User: The target is the TetR family transcriptional regulator C-terminal domain-containing protein from Phenylobacterium sp.

Target sequence: QYFPTKDDLIRALIQADLAEELDLVRLVNEADTLAEGLERTIRLSTTGPENLSSLSLRLEILAEAARNPRIAAEVCEADAQMTAAVADMIARRQQAGEVSADIKPGPAAELILSLFDGMIGRLAFADSDPEALARAATHLILAGLGVTRHPVD

Starting minibinder: MSSENQEVQNLAQELLRAFNEGDEEKAAKKFEELKKALQKYASSGDPSDDAFFRIMAKFVDKHE

Predicted starting complex, target first:
């Protein structure tokens, strides 16, 4: 007989969220082009009805992490895994010639994830058009990664 | 579908709030509700392609 603690629940939620995020990266990696993969997955991440529930849970987890070192360590580890997955996604497309050679995958991954965090927060409370914002985010990311340009000398 | 995931997320949030309130009786009740919701959806065809759902199902199964 086992009844979970608060920490047990929060750790399960962190892992569940990470697993969903990694599945999205996998879908981008499997797409024919980066543009197609990002358009599909960004739209899926920003226009679904469960977005508000997911944001609420994320904010509660972060609040606990601020006062609980064990939870903070779990959040940090999950963030590192997600960041590494996004950086690897960018590096693979860079090696294939689709992303500019001038891009540093690590910092780019951090900024892309920062953009998503901010965008999801705004969609929860701002009077924004989710479809338009998702399209704009996709275009901004692709432009920043130099997707349609060859590296300059 | 997404409504199944939404119910599980809502119950998980309610359980977390019960923990934060220090209400052990409410937490026990919400955990049983969460287990029943996950068991119901596991038995209803193809409920578990969602990674969130699969992870939460494993979490409640660990009660043994």
């Amino acid at each position: 007989q086992y009844f979970p603690t608060k920490d047990d629940l929060i750790r399960a939620l962190i892992q569940a969220d990470l697993a969903e995020e990694l599945d999205l990266v996998r879908l981008v990696n499997e797409a024919d082009t980066l543009a197609e993969g990002l358009e599909r997955t960004i739209r899926l991440s920003t226009t679904g009805p469960e977005n508000l529930s997911s944001l609420s849970l994320r904010l509660e987890i972060l609040a606990e992490a601020a006062r609980n070192p064990r939870i903070a360590a779990e959040v940090c580890e999950a963030d590192a895994q997600m960041t590494a997955a996004v950086a690897d996604m960018i590096a693979r497309r860079q090696q294939a010639g689709e992303v500019s050679a001038d891009i540093k995958p690590g910092p780019a991954a951090e900024l892309i994830l920062s953009l998503f965090d901010g965008m999801i927060g705004r969609l929860a409370f701002a009077d924004s058009d989710p479809e338009a914002l998702a399209r704009a985010a996709t275009h901004l990311i692709l432009a920043g990664l130099g997707v349609t340009r060859h590296p300059v000398d | 579908m997404s409504s199944e995931n939404q119910e599980v997320q809502n119950l998980a949030q309610e359980l977390l709030r019960a923990f934060n309130e220090g209400d052990e009786e409410k937490a026990a009740k919400k955990f049983e509700e969460l287990k029943k919701a996950l068991q119901k959806y596991a038995s209803s065809g193809d409920p578990s392609d969602d990674a969130f759902f699969r992870i939460m199902a494993k979490f409640v199964d660990k009660h043994e």

Model: Every structure and binding effect here comes from computer prediction rather than laboratory measurement.

User: Following Ile55Val, how does the binder compare with the starting design?

Model: It is predicted to bind better and becomes the running best. Both side chains, on the binder's third helix, rest against target Gln15 and Ala16, but binder Gln13 now gains a hydrogen bond to target Ser56. The smaller valine may let the binder settle more closely.

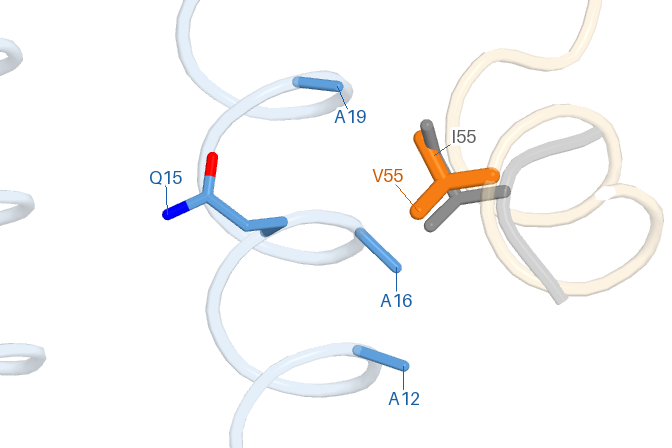
Ile55Val near target Gln15 and Ala16, with the old side chain gray, the new one orange and target residues blue. The close-ups each come from a single predicted structure, whose polar contacts are dashed; the text goes by what most predictions agree on, which may be fewer bonds.

User: Would Val55Leu help or hurt?

Model: It hurts in the prediction, so valine stays. Leucine meets the same target residues, but the new hydrogen bond disappears and binder Met56 loses target Ala12 and Ala16. The longer side chain may prop the helices apart.

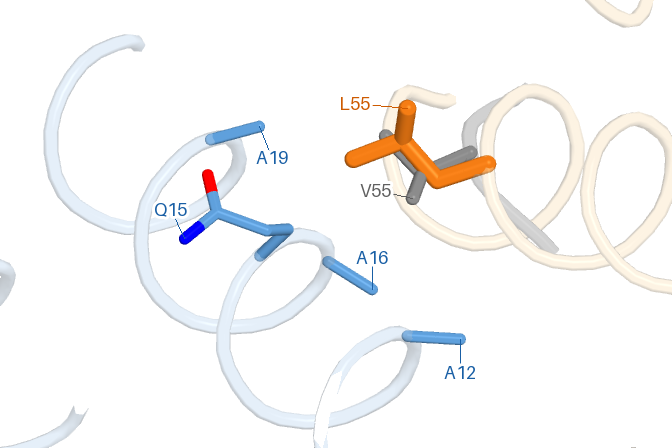
Val55Leu beside target Ala12, Gln15, Ala16 and Ala19.

User: Is Phe52Tyr a favourable swap?

Model: Yes, it is predicted to be favourable and is carried forward. On the third helix, phenylalanine touches target Leu13 and Ala16, whereas tyrosine touches Ala16, Asp17 and Glu20. A ring with a polar group plausibly suits this acidic edge, although binder Gln9 loses its hold on target Ser54.

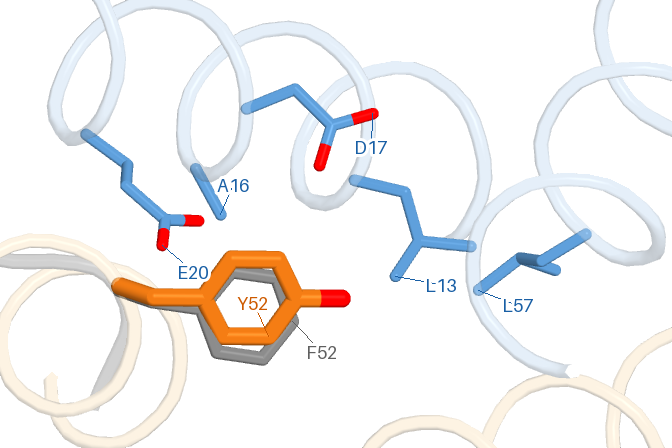
Phe52Tyr with target Leu13, Ala16, Asp17 and Glu20.

User: Does Val55Leu/Met56Ala/Glu64Gln retain, exceed or fall short of the running best's binding?

Model: It falls far short in the prediction and is dropped. Leucine still meets target Gln15 and Ala16, but alanine gives up methionine's contacts with Ala12, Leu13 and Ala16. The binder's last residue loses only a faint touch on target Tyr2. Uncovering that hydrophobic patch probably costs binding, but leucine is already unfavourable alone, so the blame cannot be assigned to one swap.

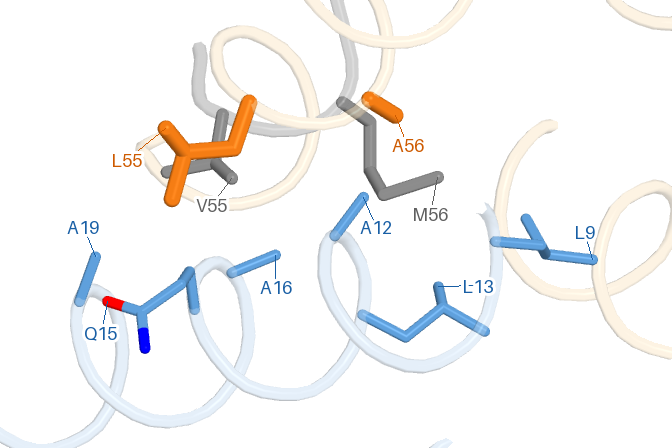
Val55Leu/Met56Ala near target Ala12, Leu13, Gln15 and Ala16.

User: In which direction does Ala51Pro/His63Phe push binding?

Model: Upward, by prediction, making this the running best. Proline, at the start of the third helix, extends alanine's contact with target Ala19 to Glu20 and Asp23. In the binder's tail, histidine touches target Pro4 and hydrogen-bonds to Asp8; phenylalanine gives up that bond but also covers Gln1, Tyr2 and Phe3. Either broader contact could explain the gain.

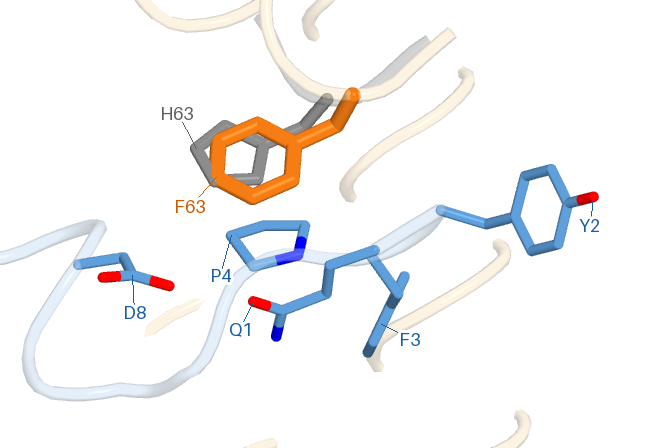
His63Phe with target Gln1, Tyr2, Phe3, Pro4 and Asp8.

User: Would Asn5Lys likely compromise the binder's hold?

Model: Unlikely; the predicted hold stays about the same, and the swap is not kept. On the first helix, asparagine only grazes target Glu20, while lysine forms a salt bridge with it. However, binder Met1 loses that glutamate and the negatively charged binder Asp50 ends up near it, perhaps cancelling the benefit.

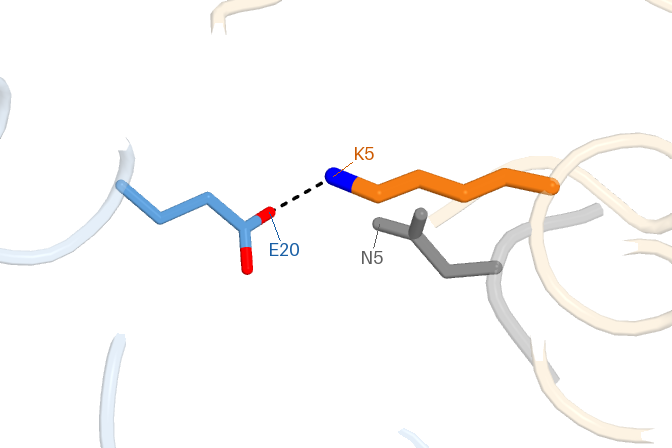
Asn5Lys beside target Glu20.

User: Following Leu15Phe/Phe59Tyr/Lys62Phe, how does the binder compare with the running best?

Model: It is predicted to bind far worse and is discarded. In the running best, binder Leu15 meets target Leu9, binder Phe59 lies against target Pro4, Asp8, Leu9 and Ala12, and binder Lys62 brushes target Gln1. This candidate cannot be placed reliably on the target, so there are no new contacts to interpret. Crowding or a buried hydroxyl are only guesses.

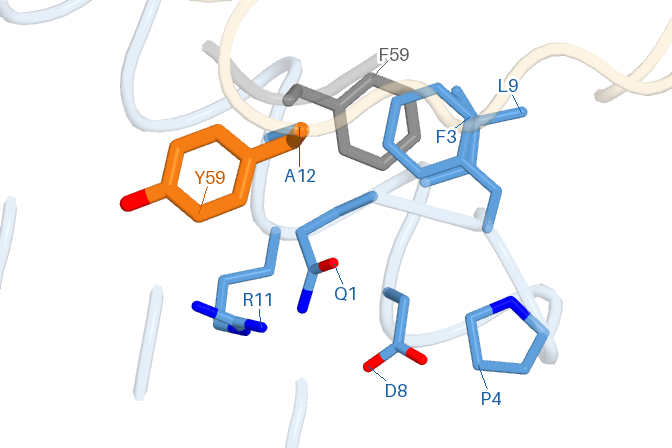
Phe59Tyr with target Pro4, Asp8, Leu9 and Ala12.

User: Would Phe63Tyr help or hurt?

Model: Neither, really, according to the prediction, so phenylalanine stays. Tyrosine covers the same target stretch from Gln1 to Pro4 and turns the Asp8 contact into a hydrogen bond. The ring seems to matter more than the hydroxyl.

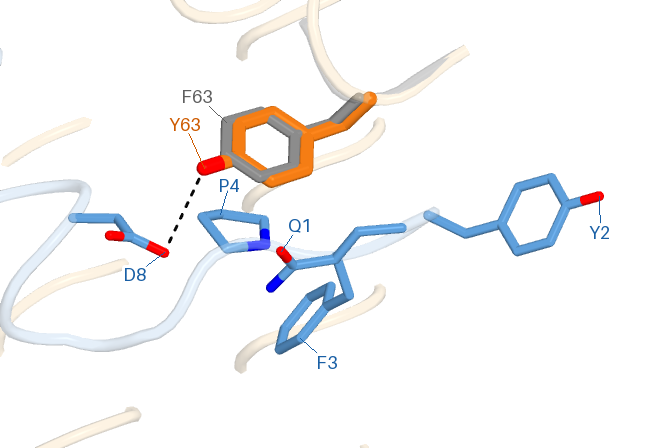
Phe63Tyr near target Tyr2, Phe3, Pro4 and Asp8.

User: Is Glu64His favourable for binding?

Model: It is predicted to be neutral and is left out. At the binder's tip, glutamate has no lasting contact and histidine merely skims target Gln1 and Tyr2, probably too lightly to matter.

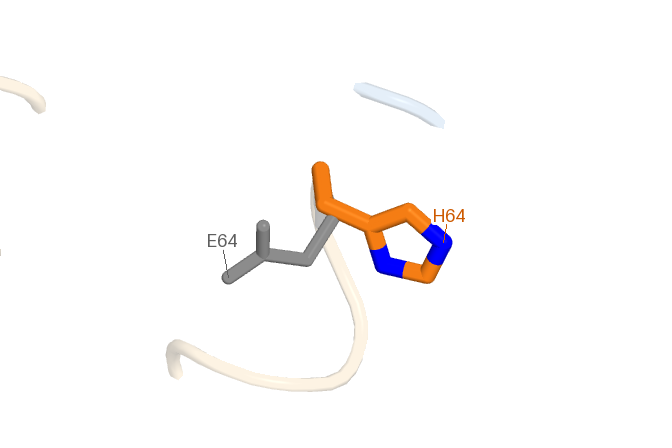
Glu64His, with no target residue close enough to be drawn.

User: Does Ser2Gly/Asn10Asp retain, exceed or fall short of the running best's binding?

Model: It retains the predicted binding, leaving the running best unchanged. Both swaps are on the first helix. Serine makes no stable contact and glycine only grazes target Pro49 and Glu50. Aspartate preserves asparagine's hydrogen bond to target Ser53, whose hydroxyl can pair with either.

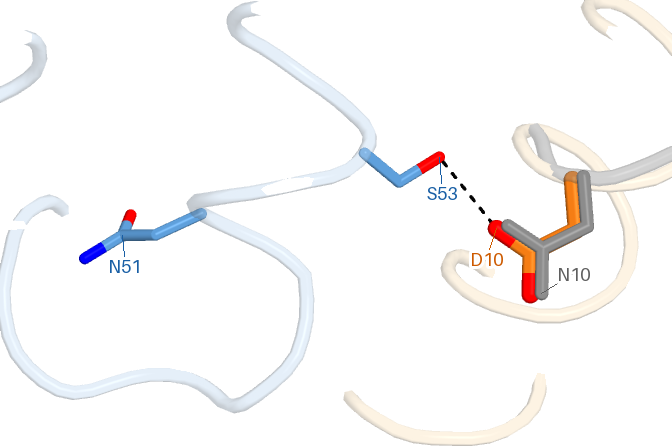
Asn10Asp beside target Asn51 and Ser53.

User: Which way does Phe19Tyr/Phe31Gln/Phe63Val push binding?

Model: Sharply downward in the prediction, so none is kept. All the original rings touch target Phe3, and none of their replacements does. Tyrosine, on the first helix, instead hydrogen-bonds to the backbone of target Pro4. Glutamine, on the second, hardly reaches that proline, and valine touches nothing else. Dismantling this aromatic cluster is the likely cause, though no swap is tested alone.

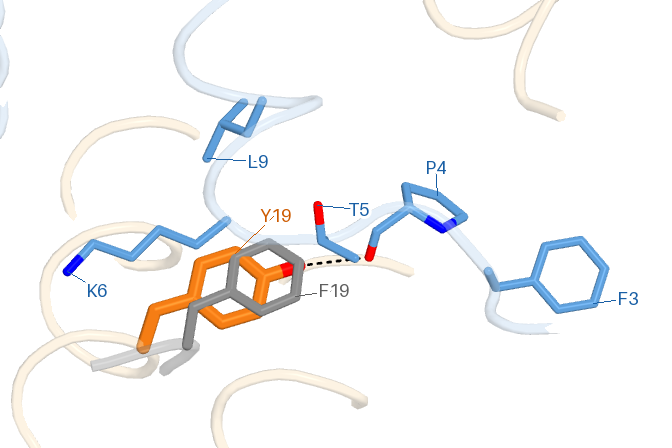
Phe19Tyr with target Phe3, Pro4, Thr5, Lys6 and Leu9.

User: Would Met1Ile/Phe19Ile/Asn20Asp likely compromise the hold?

Model: Unlikely; the modelled hold is about the same, and the running best stands. Binder Ile19 keeps target Phe3 and Lys6 but loses Thr5 and Leu9. Binder Asp20 turns a hydrogen bond with target Lys6 into a salt bridge, while binder Ile1 has a looser contact with target Glu20 than methionine does. Gains and losses may balance.

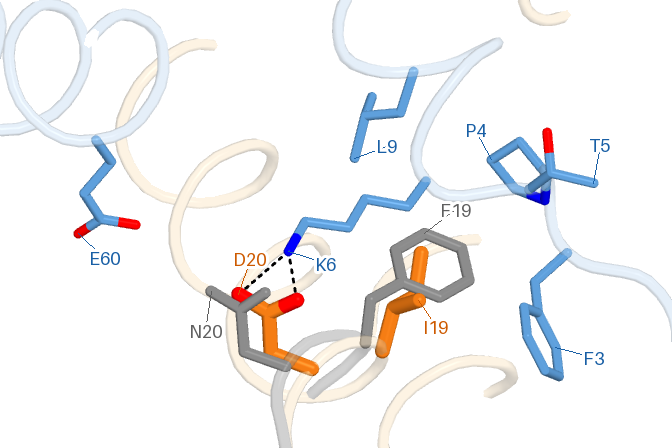
Phe19Ile/Asn20Asp near target Phe3, Lys6 and Leu9.

User: Following Leu15Ala, how does binding compare with the running best?

Model: It is predicted to be comparable, and leucine stays. Alanine on the first helix scarcely reaches target Leu9, which leucine rests against. Binder Phe19 and Phe59 also cover that residue, which may make this contact dispensable.

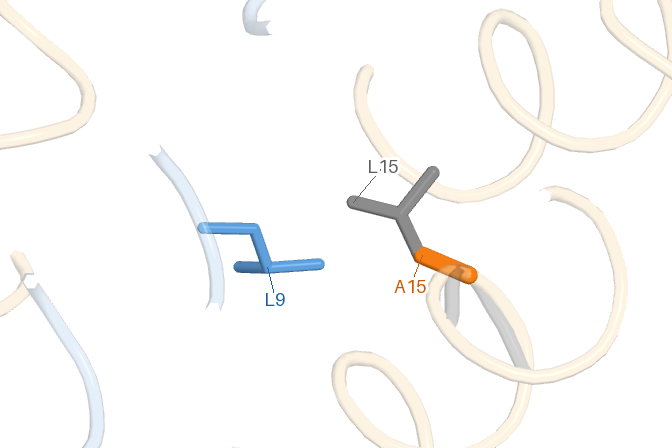
Leu15Ala beside target Leu9.

User: Would Met1Arg help or hurt?

Model: Neither, in the prediction, so it is not adopted. Methionine lies against target Glu20, whereas arginine only brushes Glu50. Despite the acidic surroundings, no salt bridge appears, perhaps because the chain end is mobile.

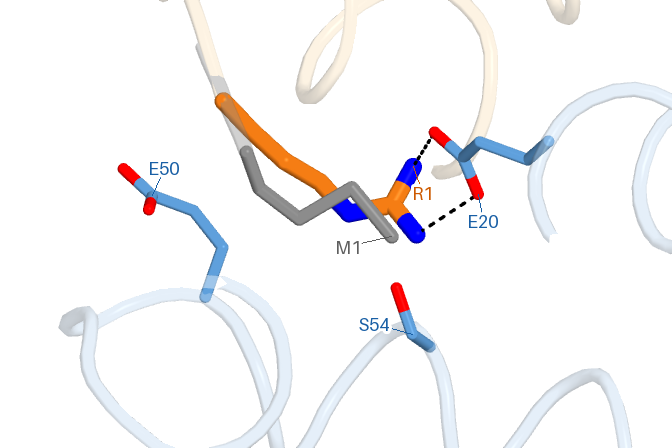
Met1Arg with target Glu20, Glu50 and Ser54.

User: Is Asn10Leu a favourable change?

Model: It is computed to be neutral, and asparagine remains. Leucine replaces the hydrogen bond to target Ser53 with simple contact. As aspartate is also tolerated, this position seems undemanding.

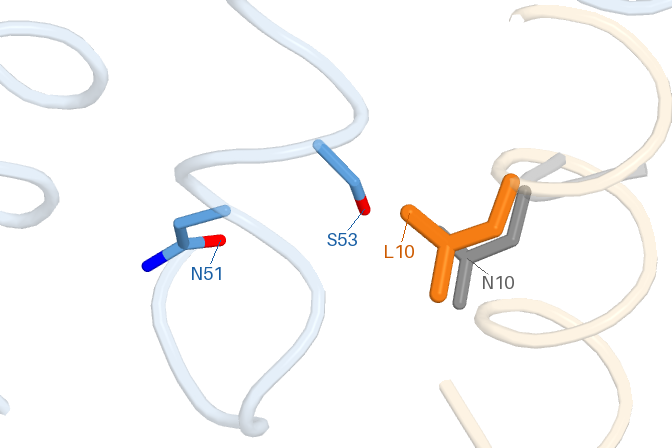
Asn10Leu beside target Asn51 and Ser53.

User: Does Phe19Trp/Phe31Trp/Tyr52Trp retain, exceed or fall short of the running best's binding?

Model: It retains the predicted binding without displacing the running best. Binder Trp19 trades target Phe3 for Pro4, while binder Trp31 keeps both. Binder Trp52 spreads beyond target Ala16 to Leu13, Asn51 and Leu52 and hydrogen-bonds to Asp17. Larger rings appear to fit, but the contacts don't explain why the extra coverage brings no gain.

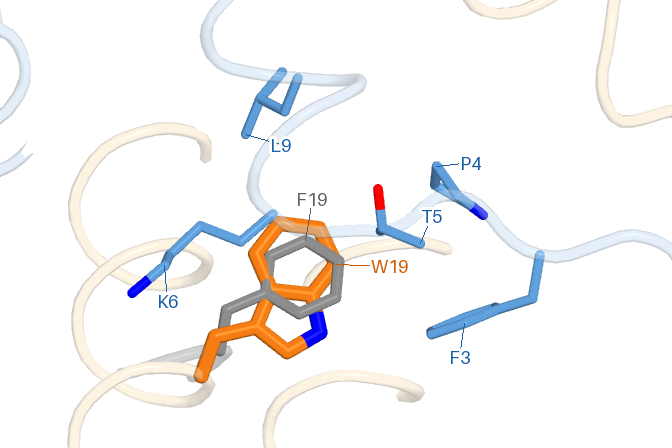
Phe19Trp with target Phe3, Pro4, Thr5, Lys6 and Leu9.

User: In which direction does Phe63Ile push binding?

Model: Downward, the prediction says, so phenylalanine stays. Isoleucine keeps target Tyr2 and Pro4 but loses Gln1, Phe3 and Asp8. Since tyrosine holds up here, a broad ring seems to count for more than hydrophobicity alone.

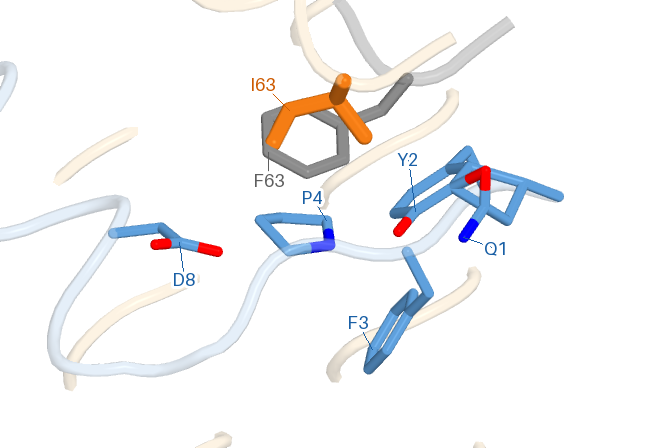
Phe63Ile near target Tyr2, Phe3, Pro4 and Asp8.

User: Would Ser2Gly/Ser3Leu/Asn5Lys likely compromise the hold?

Model: Unlikely; the hold is predicted to tighten, and this candidate becomes the running best. Neither serine has a lasting contact, but leucine now rests on target Pro49, and glycine grazes Pro49 and Glu50. Lysine forms its salt bridge with target Glu20 and also touches Glu50. Binder Gln9 takes over the hydrogen bond to target Ser53 from binder Asn10. The glycine and lysine each appear in neutral candidates, which points to leucine or the combination, but leucine is never tested alone.

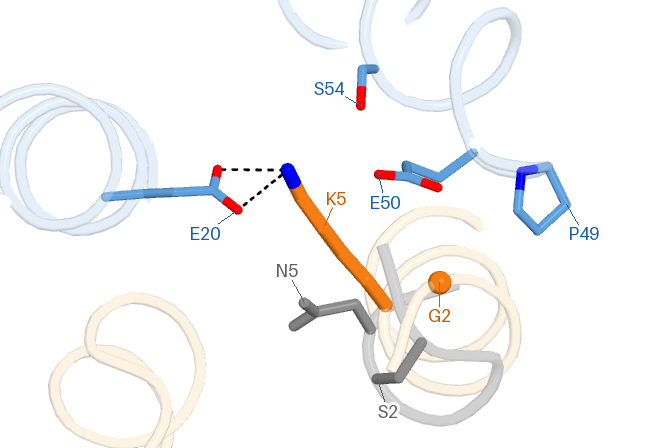
Asn5Lys and Ser2Gly with target Glu20, Pro49, Glu50 and Ser54.

User: Which design is best overall?

Model: That candidate, which carries Ser2Gly/Ser3Leu/Asn5Lys/Ala51Pro/Phe52Tyr/Ile55Val/His63Phe. It is predicted to bind far better than the starting design, with a confidently modelled interface.

Its sequence: MGLEKQEVQNLAQELLRAFNEGDEEKAAKKFEELKKALQKYASSGDPSDDPYFRVMAKFVDKFE

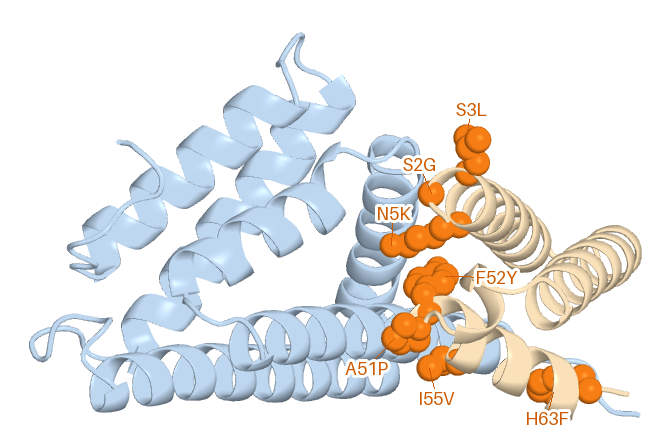
The whole final complex, with the target pale blue, the binder pale orange and side chains that differ from the start as orange spheres.

User: What does this target want from a binder?

Model: The predictions favour hydrophobic cover over target Phe3, Pro4 and Leu9, supplied by binder Phe19, Phe31, Phe59 and Phe63. Position 63 does best with phenylalanine or tyrosine, while 19 tolerates isoleucine or tryptophan alongside other swaps.

Along the target helix from Ala12 to Asp23, they favour a small valine at binder position 55, the long Met56, and a ring with a polar group at 52, near target Asp17. Binder Pro51 fits here too, though its own contribution is unknown.

On the binder's first helix, the favoured combination is Gly2, Leu3 against target Pro49, and Lys5 paired with target Glu20. Binder Gln9, Gln13 and Asn20 hydrogen-bond to target Ser53 and Ser54, Glu60, and Lys6, respectively. Binder positions 1, 10 and 64 seem permissive, and 15 accepts alanine.

The predictions argue against leucine at 55, isoleucine at 63 and stripping several rings from around target Phe3. They also warrant caution with Met56Ala and Leu15Phe/Phe59Tyr/Lys62Phe, seen only in combinations. An added hydrogen bond or salt bridge alone need not improve predicted binding.